# Designing a minibinder for a Mab-21-like protein

How can a small helical protein cover a long, largely hydrophobic surface while satisfying the charged groups scattered along it? That is the problem posed by this site on a Mab-21-like nucleotidyltransferase domain-containing protein from *Dreissena polymorpha*. All structures here are computed, so every effect on binding is a prediction, not a measurement.

Target sequence: MDLCHFQNYIESVSVEISSVMTRLGYGEKIRRWRVETNREYSRLTNGTLSFVTMITTGSKAEGLTCCFESDWDFLRVLNDFLCVETGINLHNIPDDIEVYRMDTYVYSGYCRLFLERQAPRYSKIIHNALCDNGDGDVLLSSGLFLDEIWTLPIRSSQNLDGLVVHERAGPSIPQSVHGVFHMDFVIALPCHCPSILQRWATRPRHWPSPAIVQKVVSLGTYLTPVGFKGSKYRNMEWRICFNTGEAELVNNLNETQAKVYVMLKMILKDILKPCNKEITPFVLKNIILWQAENNPQTNFHARSLLQWLHDGLRELRTAIEKKQLRYFMIPERNLMAACGLEDALQH

Starting binder, 87 residues: MKERFERRERFKKILKKLALIILAVEDPNDESKEEIEDLLEKLNDEDDKEEIEEIVFEEFFEEFEEDKKVHKIAFGIDLNDDNYFLN

Computed backbone of the complex, before any changes:
């Protein structure tokens, strides 16, 4: 097949696949409906809570669930806490908020939390996670925090019929209802990190638009109690997460880009996952976000769907082979950094 | 109940065939090209198109109902209450 006929063939198949994916429910109309429905449920839910914000994350927040997926990911944000970068003015922070200073002199994408100001209603249980480092500084241990939070009524307030609370899996508290609905809850602290967001916001790009960049910067940043797997101090480390900003970014992908992402997730789940359990939908999301940032939006259309699918698969193979994939929001973080490296044990 | 399970299994088979088409097109030969064309022809048959659209409509409605149930469970809120949909 010569190059001209091969390209025409690829573009023809690409258009057919795009049409099929729309019929399968991955067109803009159903995607928009999923996103708007999730936003409305989140708005109603949070309108009844005062000290906790519940955030739907993952595929449900993105409007791009795989077929018949019954998995839900939730972030429970504790509004009684605020974590701030060094140099942030504390005077505007209400007195009833417990404040931690972020120290990012650790592996990129992670931080340690130093106690800056205790709140008057500070729970004794959370104080059990405070650690003195020997220099007069007090740190909040992510490992001990998880241990204390696991036993609190916030977790146990869900005494619903058919609900099963499963054993803790890393930072998450998995639950299921009647063995059919599976929910993962992760406890998080809100954080104010304008310098990290500004570095992301000022990158040269084709996408997203300046308006979306500002929207992402205005959305909350969160810390989850997960340390870097390659760190011997991981029980003192917290991961910096942009769940709401990333959902906004995915929601602003065009129809073709969204189809690429969904199809890559399906290929991963049904074909690639048995061979590479370290590869997650989060890896695919980052590949797609970089693809969108680096290329004009007009390059993504029905005739090019397969081209971008194959590009995404190529980027995935390269990331696996080189053990290197930059996190879209913090490029200094390598999403593959802890994969199979144990040089200290080898000498 | 049985019909819903069968519709979901057919839908999953269609998605897996589509994923296989995508992988085959990356490195096509005459045999894979014919296989791709057969799969696309079947997926574009007018009777199959109508069946797919019915499956998608029914499953989208069921997804919406399940989302209400999960929110009730996860947040302790009854989303069938009309007050939650008033602005």
């Amino acid at each position: 097949m010569d190059l001209c006929h091969f390209q025409n063939y690829i573009e023809s198949v690409s258009v057919e696949i795009s049409s099929v994916m729309t019929r399968l429910g991955y067109g803009e109309k159903i995607r928009r409906w999923r996103v708007e429905t999730n936003r409305e449920y989140s708005r109603l839910t949070n309108g009844t809570l005062s000290f906790v914000t519940m955030i739907t994350t993952g595929s449900k927040a993105e409007g791009l669930t795989c077929c018949f997926e019954s998995d839900w990911d939730f972030l429970r944000v504790l509004n009684d806490f605020l974590c701030v970068e060094t140099g942030i003015n504390l005077h505007n922070i209400p007195d009833d908020i417990e404040v931690y200073r972020m120290d990012t002199y650790v592996y990129s994408g992670y931080c340690r939390l130093f106690l800056e100001r205790q709140a008057p209603r500070y729970s004794k249980i959370i104080h059990n996670a405070l650690c003195d480092n020997g220099d007069g500084d007090v740190l909040l241990s992510s490992g001990l925090f998880l241990d204390e939070i696991w036993t609190l009524p916030i977790r146990s307030s869900q005494n619903l019929d058919g609900l099963v609370v499963h054993e803790r899996a890393g930072p998450s508290i998995p639950q299921s209802v009647h063995g059919v609905f599976h929910m993962d809850f992760v406890i998080a602290l809100p954080c104010h990190c304008p310098s990290i967001l500004q570095r992301w916001a000022t990158r040269p790009r084709h996408w997203p638009s300046p308006a979306i960049v500002q929207k992402v910067v205005s959305l909350g940043t969160y810390l989850t109690p997960v340390g870097f797997k390659g760190s011997k101090y991981r029980n003192m480390e917290w991961r910096i997460c942009f769940n709401t900003g990333e959902a906004e970014l995915v929601n602003n992908l065009n129809e073709t880009q969204a189809k690429v992402y969904v199809m890559l997730k399906m290929i991963l789940k049904d074909i690639l996952k048995p061979c590479n359990k370290e590869i997650t939908p989060f890896v695919l999301k980052n590949i797609i976000l970089w693809q969108a940032e680096n290329n004009p939006q007009t390059n993504f259309h029905a005739r090019s769907l397969l081209q971008w699918l194959h590009d995404g698969l190529r980027e995935l193979r390269t990331a696996i082979e080189k053990k290197q994939l930059r996190y879209f929001m913090i490029p200094e973080r390598n999403l593959m950094a802890a994969c199979g490296l144990e040089d200290a044990l080898q000498h | 109940m049985k019909e819903r399970f069968e519709r979901r299994e057919r839908f999953k088979k269609i998605l897996k065939k589509l994923a296989l088409i995508i992988l085959a097109v990356e490195d096509p030969n005459d045999e894979s090209k014919e296989e791709i064309e057969d799969l696309l022809e079947k997926l574009n048959d007018e009777d199959d198109k109508e069946e797919i659209e019915e499956i998608v409509f029914e499953e989208f409605f069921e997804e919406f109902e399940e989302d209400k149930k999960v929110h009730k469970i996860a947040f302790g809120i009854d989303l069938n209450d009309d007050n939650y949909f008033l602005n």

Each trial makes two replacements in the parent sequence, the best design so far. Replaced residues always belong to the binder, and the partners they touch belong to the target.

## Hydrophobic contacts along the three helices

What happens with Leu18Ala and Phe75Thr? Leu18 in helix 1 touches target Ile17 and Met263, while Phe75 in helix 3 rests on Thr45, Met54 and Phe74.

The design ranks level with the parent sequence, which is kept. Ala18 has no lasting partner, and Thr75 meets Thr45 and Leu49 as the binder shifts. Neither large side chain appears essential.

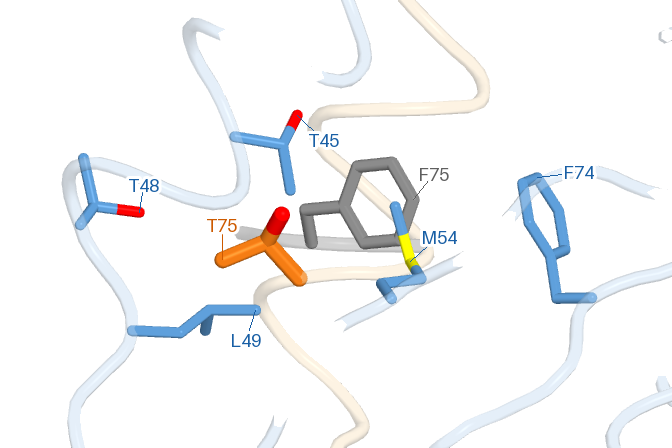
Phe75Thr near target Thr45, Leu49, Met54 and Phe74, with the old side chain gray, the new one orange and target residues blue. The close-ups each come from a single predicted structure, whose polar contacts are dashed; a bond that most other predictions lack is treated as absent in the text.

How do Ile14Phe and Ile36Leu fare? Ile14 in helix 1 lies against target Leu24, and Ile36 in helix 2 against Val13.

This pair ranks lower. Leu36 still reaches Val13, but Phe14 finds no stable contact, suggesting that the ring fits poorly where the branched chain sat.

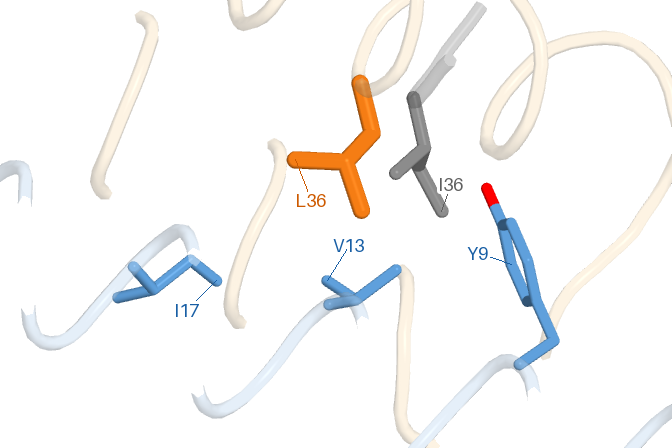
Ile36Leu beside target Tyr9, Val13 and Ile17.

What follows from Leu43Glu and Phe64Asn? Leu43 in helix 2 touches target Val20 and makes a backbone hydrogen bond to Arg23. Phe64 in helix 3 covers Trp33 and Thr37.

The ranking falls far lower, and no reliable binding arrangement emerges. Both replacements put polar groups against nonpolar surface, probably at the cost of shedding water without compensation.

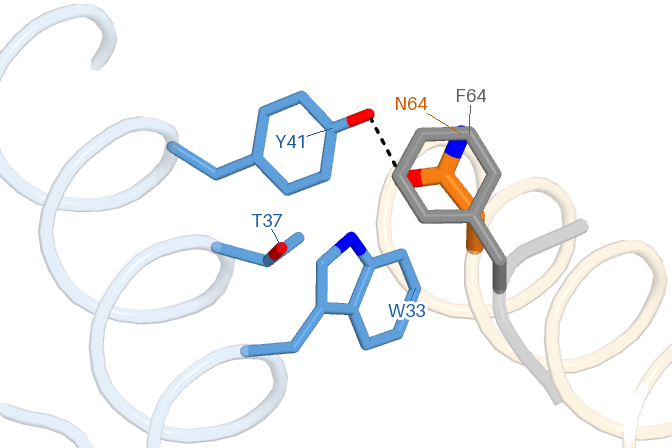
Phe64Asn with target Trp33, Thr37 and Tyr41.

Where do Leu18Asn and Glu59Ala lead? Leu18 contacts target Ile17 and Met263, and Glu59 in helix 3 leans on Phe68.

The result ranks far lower, with the binder's placement uncertain. Since alanine was tolerated at position 18, burying a polar amide is a likelier problem there than losing bulk. Shortening Glu59 may also contribute.

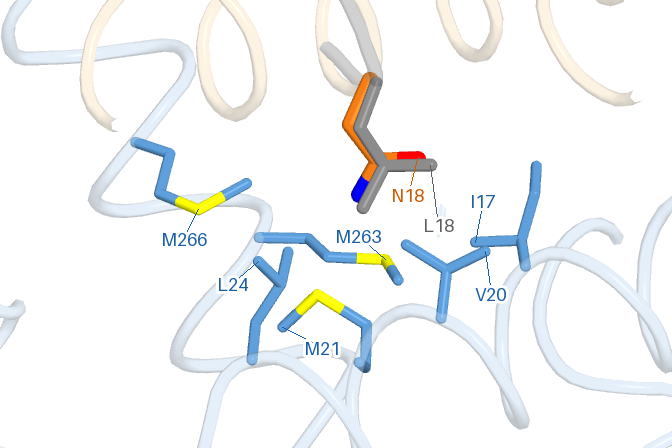
Leu18Asn among target Ile17, Val20, Met21, Leu24, Met263 and Met266.

What about Pro28Lys and Leu43Ile? Pro28, in the loop after helix 1, touches target Phe6, while Leu43 meets Val20 and Arg23.

The rank is essentially unchanged, so the parent sequence stays. In a shifted pose, Lys28 retains Phe6, and Ile43 retains Val20 without the backbone bond to Arg23. Another aliphatic side chain seems adequate at position 43.

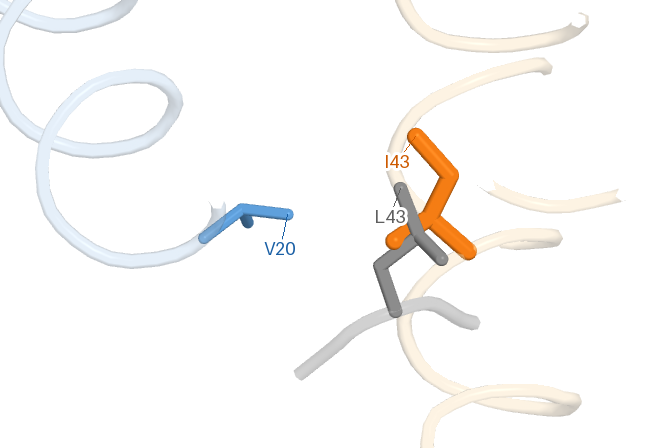
Leu43Ile next to target Val20.

## Polar contacts and the target's strands

How does the binder respond to Glu26Tyr and Ala74His? Loop residue Glu26 touches target His310 and forms a salt bridge with Arg317. Ala74 in helix 3 sits against Phe74 and Phe185 on the target's strands.

It ranks far lower. Tyr26 keeps His310 but loses the salt bridge. His74 adds Met54, while binder Phe75 loses both Met54 and target Phe74. Crowding by histidine, the missing charge pair, or both could be responsible.

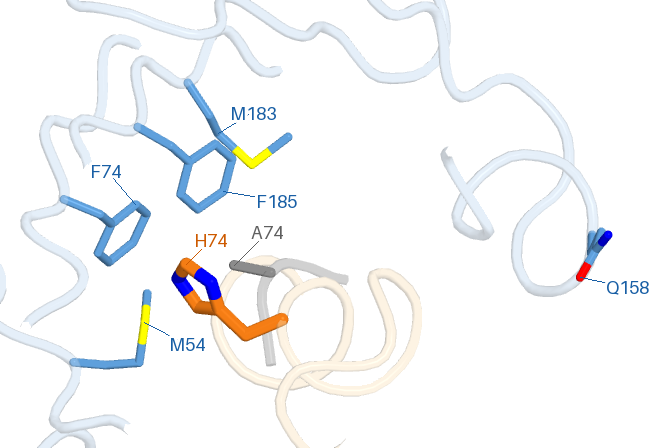
Ala74His facing target Met54, Phe74, Met183 and Phe185.

What comes of Asn44Phe and Lys49Asn? Asn44 in helix 2 hydrogen-bonds to target Glu16 and Arg23. Lys49 in helix 3 lies against that arginine despite their like charges.

Together they rank far lower. Phe44 contacts Val20 and Arg23, Asn49 only grazes Arg23, and binder residues 43 and 52 lose their hold on it. Any relief from repulsion seems outweighed by the lost hydrogen bonds and packing.

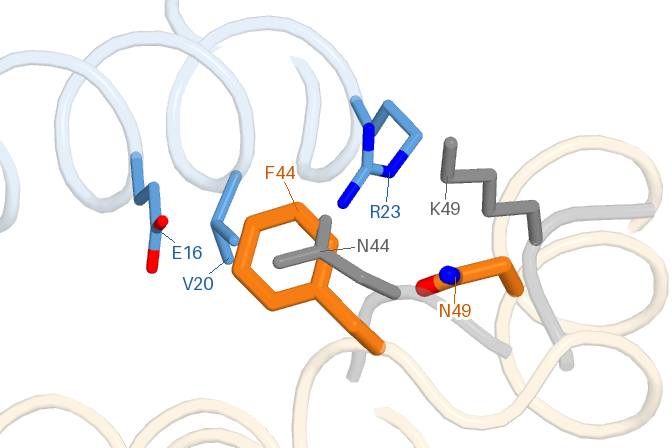
Asn44Phe and Lys49Asn around target Glu16, Val20 and Arg23.

How does Leu18Asn do alongside Ile73Leu? Leu18 touches target Ile17 and Met263, and Ile73 in helix 3 spans Leu160, Val177 and Met183.

The combination ranks lower. Asn18 merely brushes Ile17, and Leu73 keeps only Val177. Asparagine again seems ill suited to its nonpolar surroundings, though the altered branching at position 73 may share the blame.

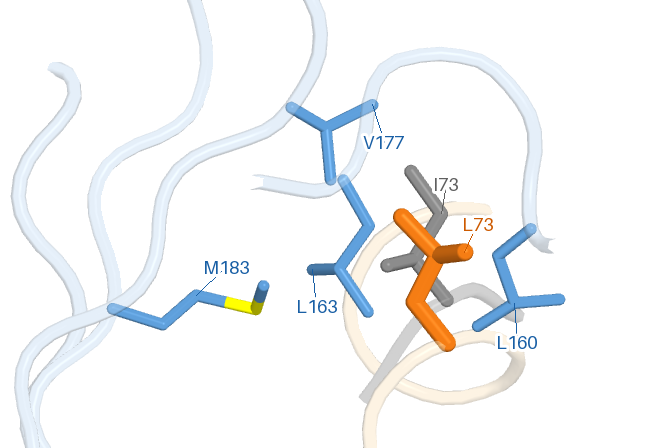
Ile73Leu near target Leu160, Leu163, Val177 and Met183.

## Helix 3 and its tip

What is the effect of Phe60Met and Tyr84Lys? In helix 3, Phe60 rests on target Ile30 and Trp33, and Tyr84 on Leu44.

This design ranks higher and becomes the parent sequence. Met60 keeps both partners, while Lys84 touches Ile125 and makes a backbone hydrogen bond to Ser123. The pose shifts, giving binder Arg8 a salt bridge with target Glu69. Flexible side chains may let the helix settle differently, but neither replacement can be credited alone.

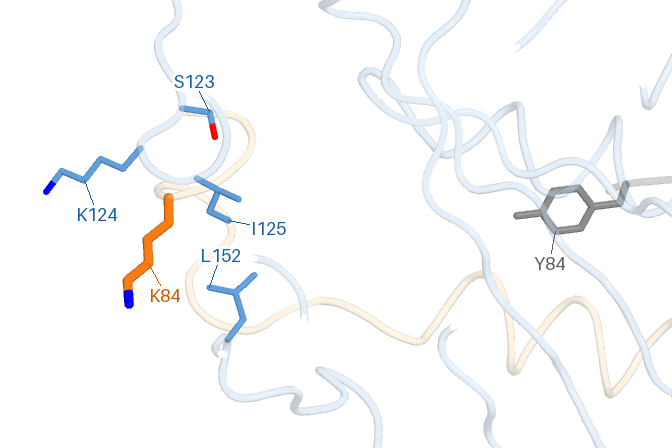
Tyr84Lys near target Ser123, Lys124, Ile125 and Leu152, with the old binder overlaid on the new pose.

What do Ile52Ala and Phe85Met do? In the new parent sequence, Ile52 touches target Leu24. Phe85 contacts Leu78 and Ile149, with a backbone hydrogen bond to Ser123.

They rank lower. Ala52 meets Arg23 instead, Met85 has no consistent partner, and binder Arg8 loses its salt bridge. Reduced hydrophobic packing at either position is a plausible cause.

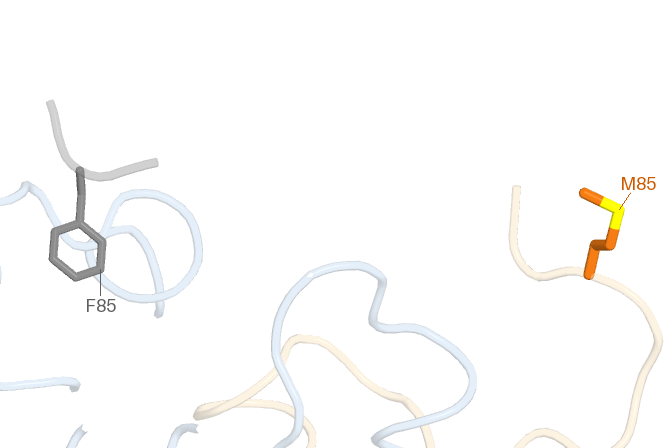
Phe85Met, with the old binder overlaid on the new pose and no target residue close enough to draw.

Where does Leu23Val with Asp67Ala stand? Leu23 in helix 1 reaches target Leu306, Leu309 and His310. Asp67 in helix 3 touches Thr37, Asn38, Tyr41 and Trp72, and hydrogen-bonds to the Asn38 backbone.

It ranks far lower. Val23 makes no lasting contact, and Ala67 retains only Trp72. The shorter side chains probably loosen two separate anchors at once.

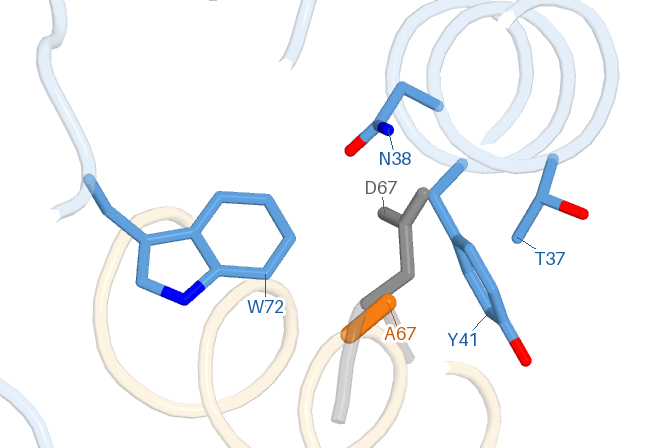
Asp67Ala beside target Thr37, Asn38, Tyr41 and Trp72.

## The Phe68 loop and neighboring surfaces

How do Arg8Tyr and Asp82Leu compare with the parent sequence? Arg8 in helix 1 touches target Leu24 and Cys66 and pairs with Glu69. Asp82 in helix 3 hardly reaches Phe51.

The variant ranks higher, and both replacements carry forward. Tyr8 lies against Leu24, Cys67 and Phe68 and hydrogen-bonds to the Leu24 backbone. Leu82 engages Phe51 and Val52. Better matching of nonpolar surfaces at one or both sites apparently outweighs the lost salt bridge.

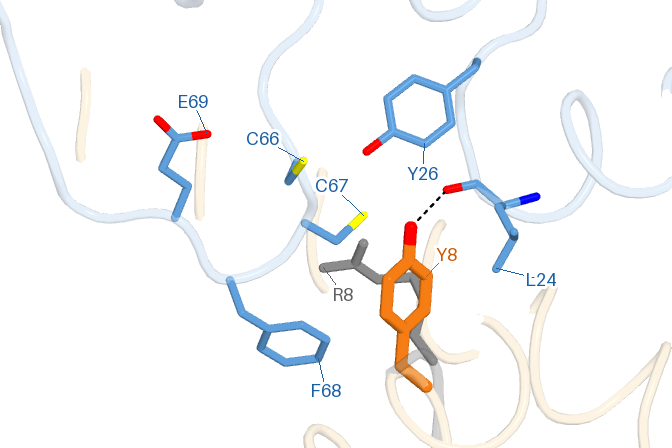
Arg8Tyr among target Leu24, Cys66, Cys67, Phe68 and Glu69.

What results from Lys33Ile and Glu66Gln? Lys33 in helix 2 touches target Met1 and Tyr9, and Glu66 in helix 3 touches Phe181.

The ranking holds about steady, and neither is adopted. Ile33 keeps only Tyr9, while Gln66 contacts Phe181 and Trp72. Neither original residue formed a salt bridge with the target, which may explain why their charges seem dispensable.

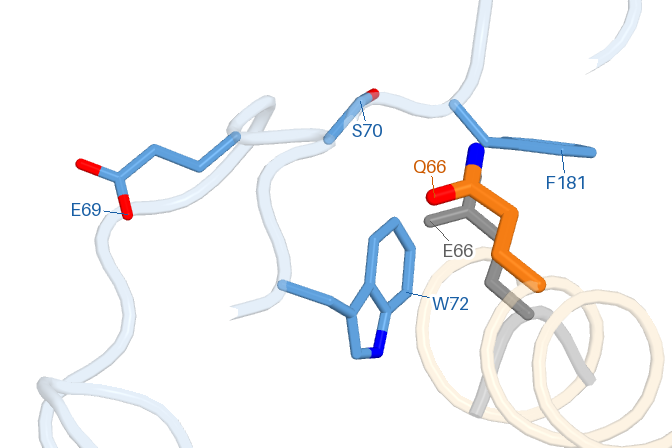
Glu66Gln near target Glu69, Ser70, Trp72 and Phe181.

What happens with Leu20Ile and Glu59Gln? Leu20 in helix 1 meets target Ile267 and Ile271. Glu59 touches Cys67 and Phe68 and hydrogen-bonds to the Phe68 backbone.

The pair ranks roughly even, leaving the parent sequence in place. Ile20 retains Ile271, and Gln59 keeps both partners without the hydrogen bond. Side-chain length may matter more than charge at position 59.

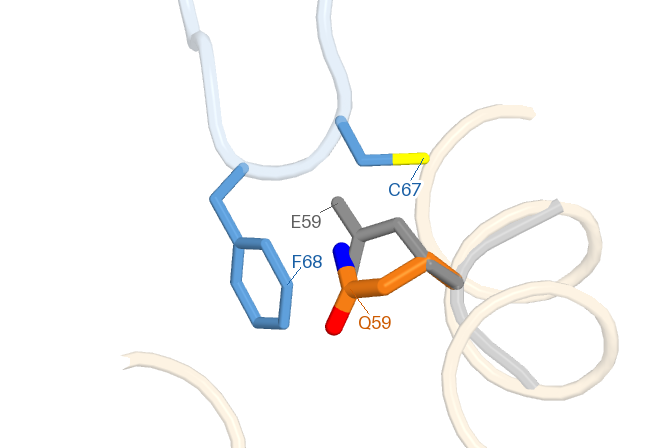
Glu59Gln against target Cys67 and Phe68.

How does Glu66Gln fare with Val70Ile? Glu66 touches target Phe181, while Val70 in helix 3 nestles among Trp72, Phe74, Phe181 and Met183.

There is no clear change in rank, so neither is kept. Gln66 retains Phe181, and Ile70 keeps every partner except Phe74. The extra carbon seems to rearrange the packing without improving it.

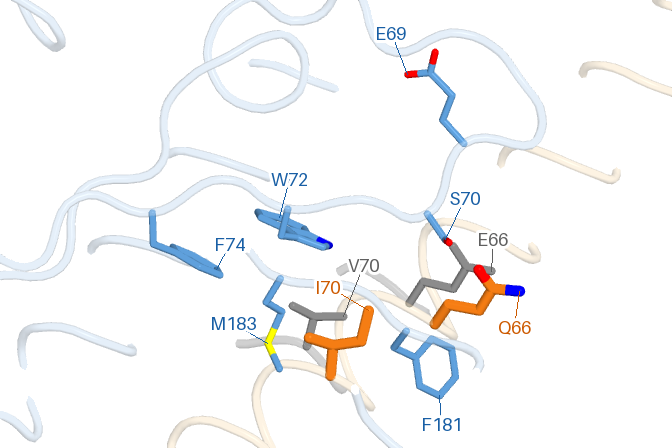
Val70Ile and Glu66Gln near target Trp72, Phe74, Phe181 and Met183.

## What this target asks of a binder

The best design carries Arg8Tyr, Phe60Met, Asp82Leu and Tyr84Lys. It ranks far higher than the start, and its interface is predicted with confidence.

Final sequence: MKERFERYERFKKILKKLALIILAVEDPNDESKEEIEDLLEKLNDEDDKEEIEEIVFEEMFEEFEEDKKVHKIAFGIDLNDLNKFLN

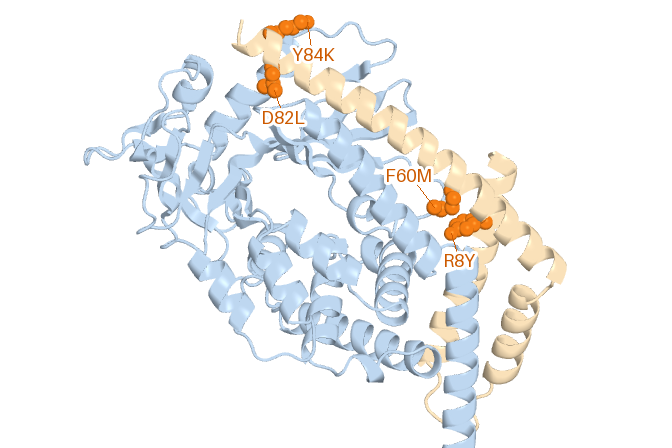
The whole final complex, with the target pale blue, the binder pale orange and side chains that differ from the start as orange spheres.

Because replacements came in pairs, preferences at single positions remain inferences. The predictions favor hydrophobic contact at both ends of the binder: Tyr8 against target Leu24 and Phe68, and Leu82 and Phe85 on nonpolar patches at the tip of helix 3. Between them, they favor leucine at position 23, an aliphatic residue at 43, and Met60 and Phe64 over target Trp33. Against the target's strands, they favor valine or isoleucine at 70, isoleucine at 73 and a small residue at 74. Lysine suits position 84, although its contacts there do not persist in the final model.

The favored designs also keep polar groups that have partners, notably Asn44 with target Glu16 and Asp67 with Lys60. The predictions argue against polar replacements at 18, 43 and 64, rings at 14, 44 and 74, and shortening the side chains at 23 and 67.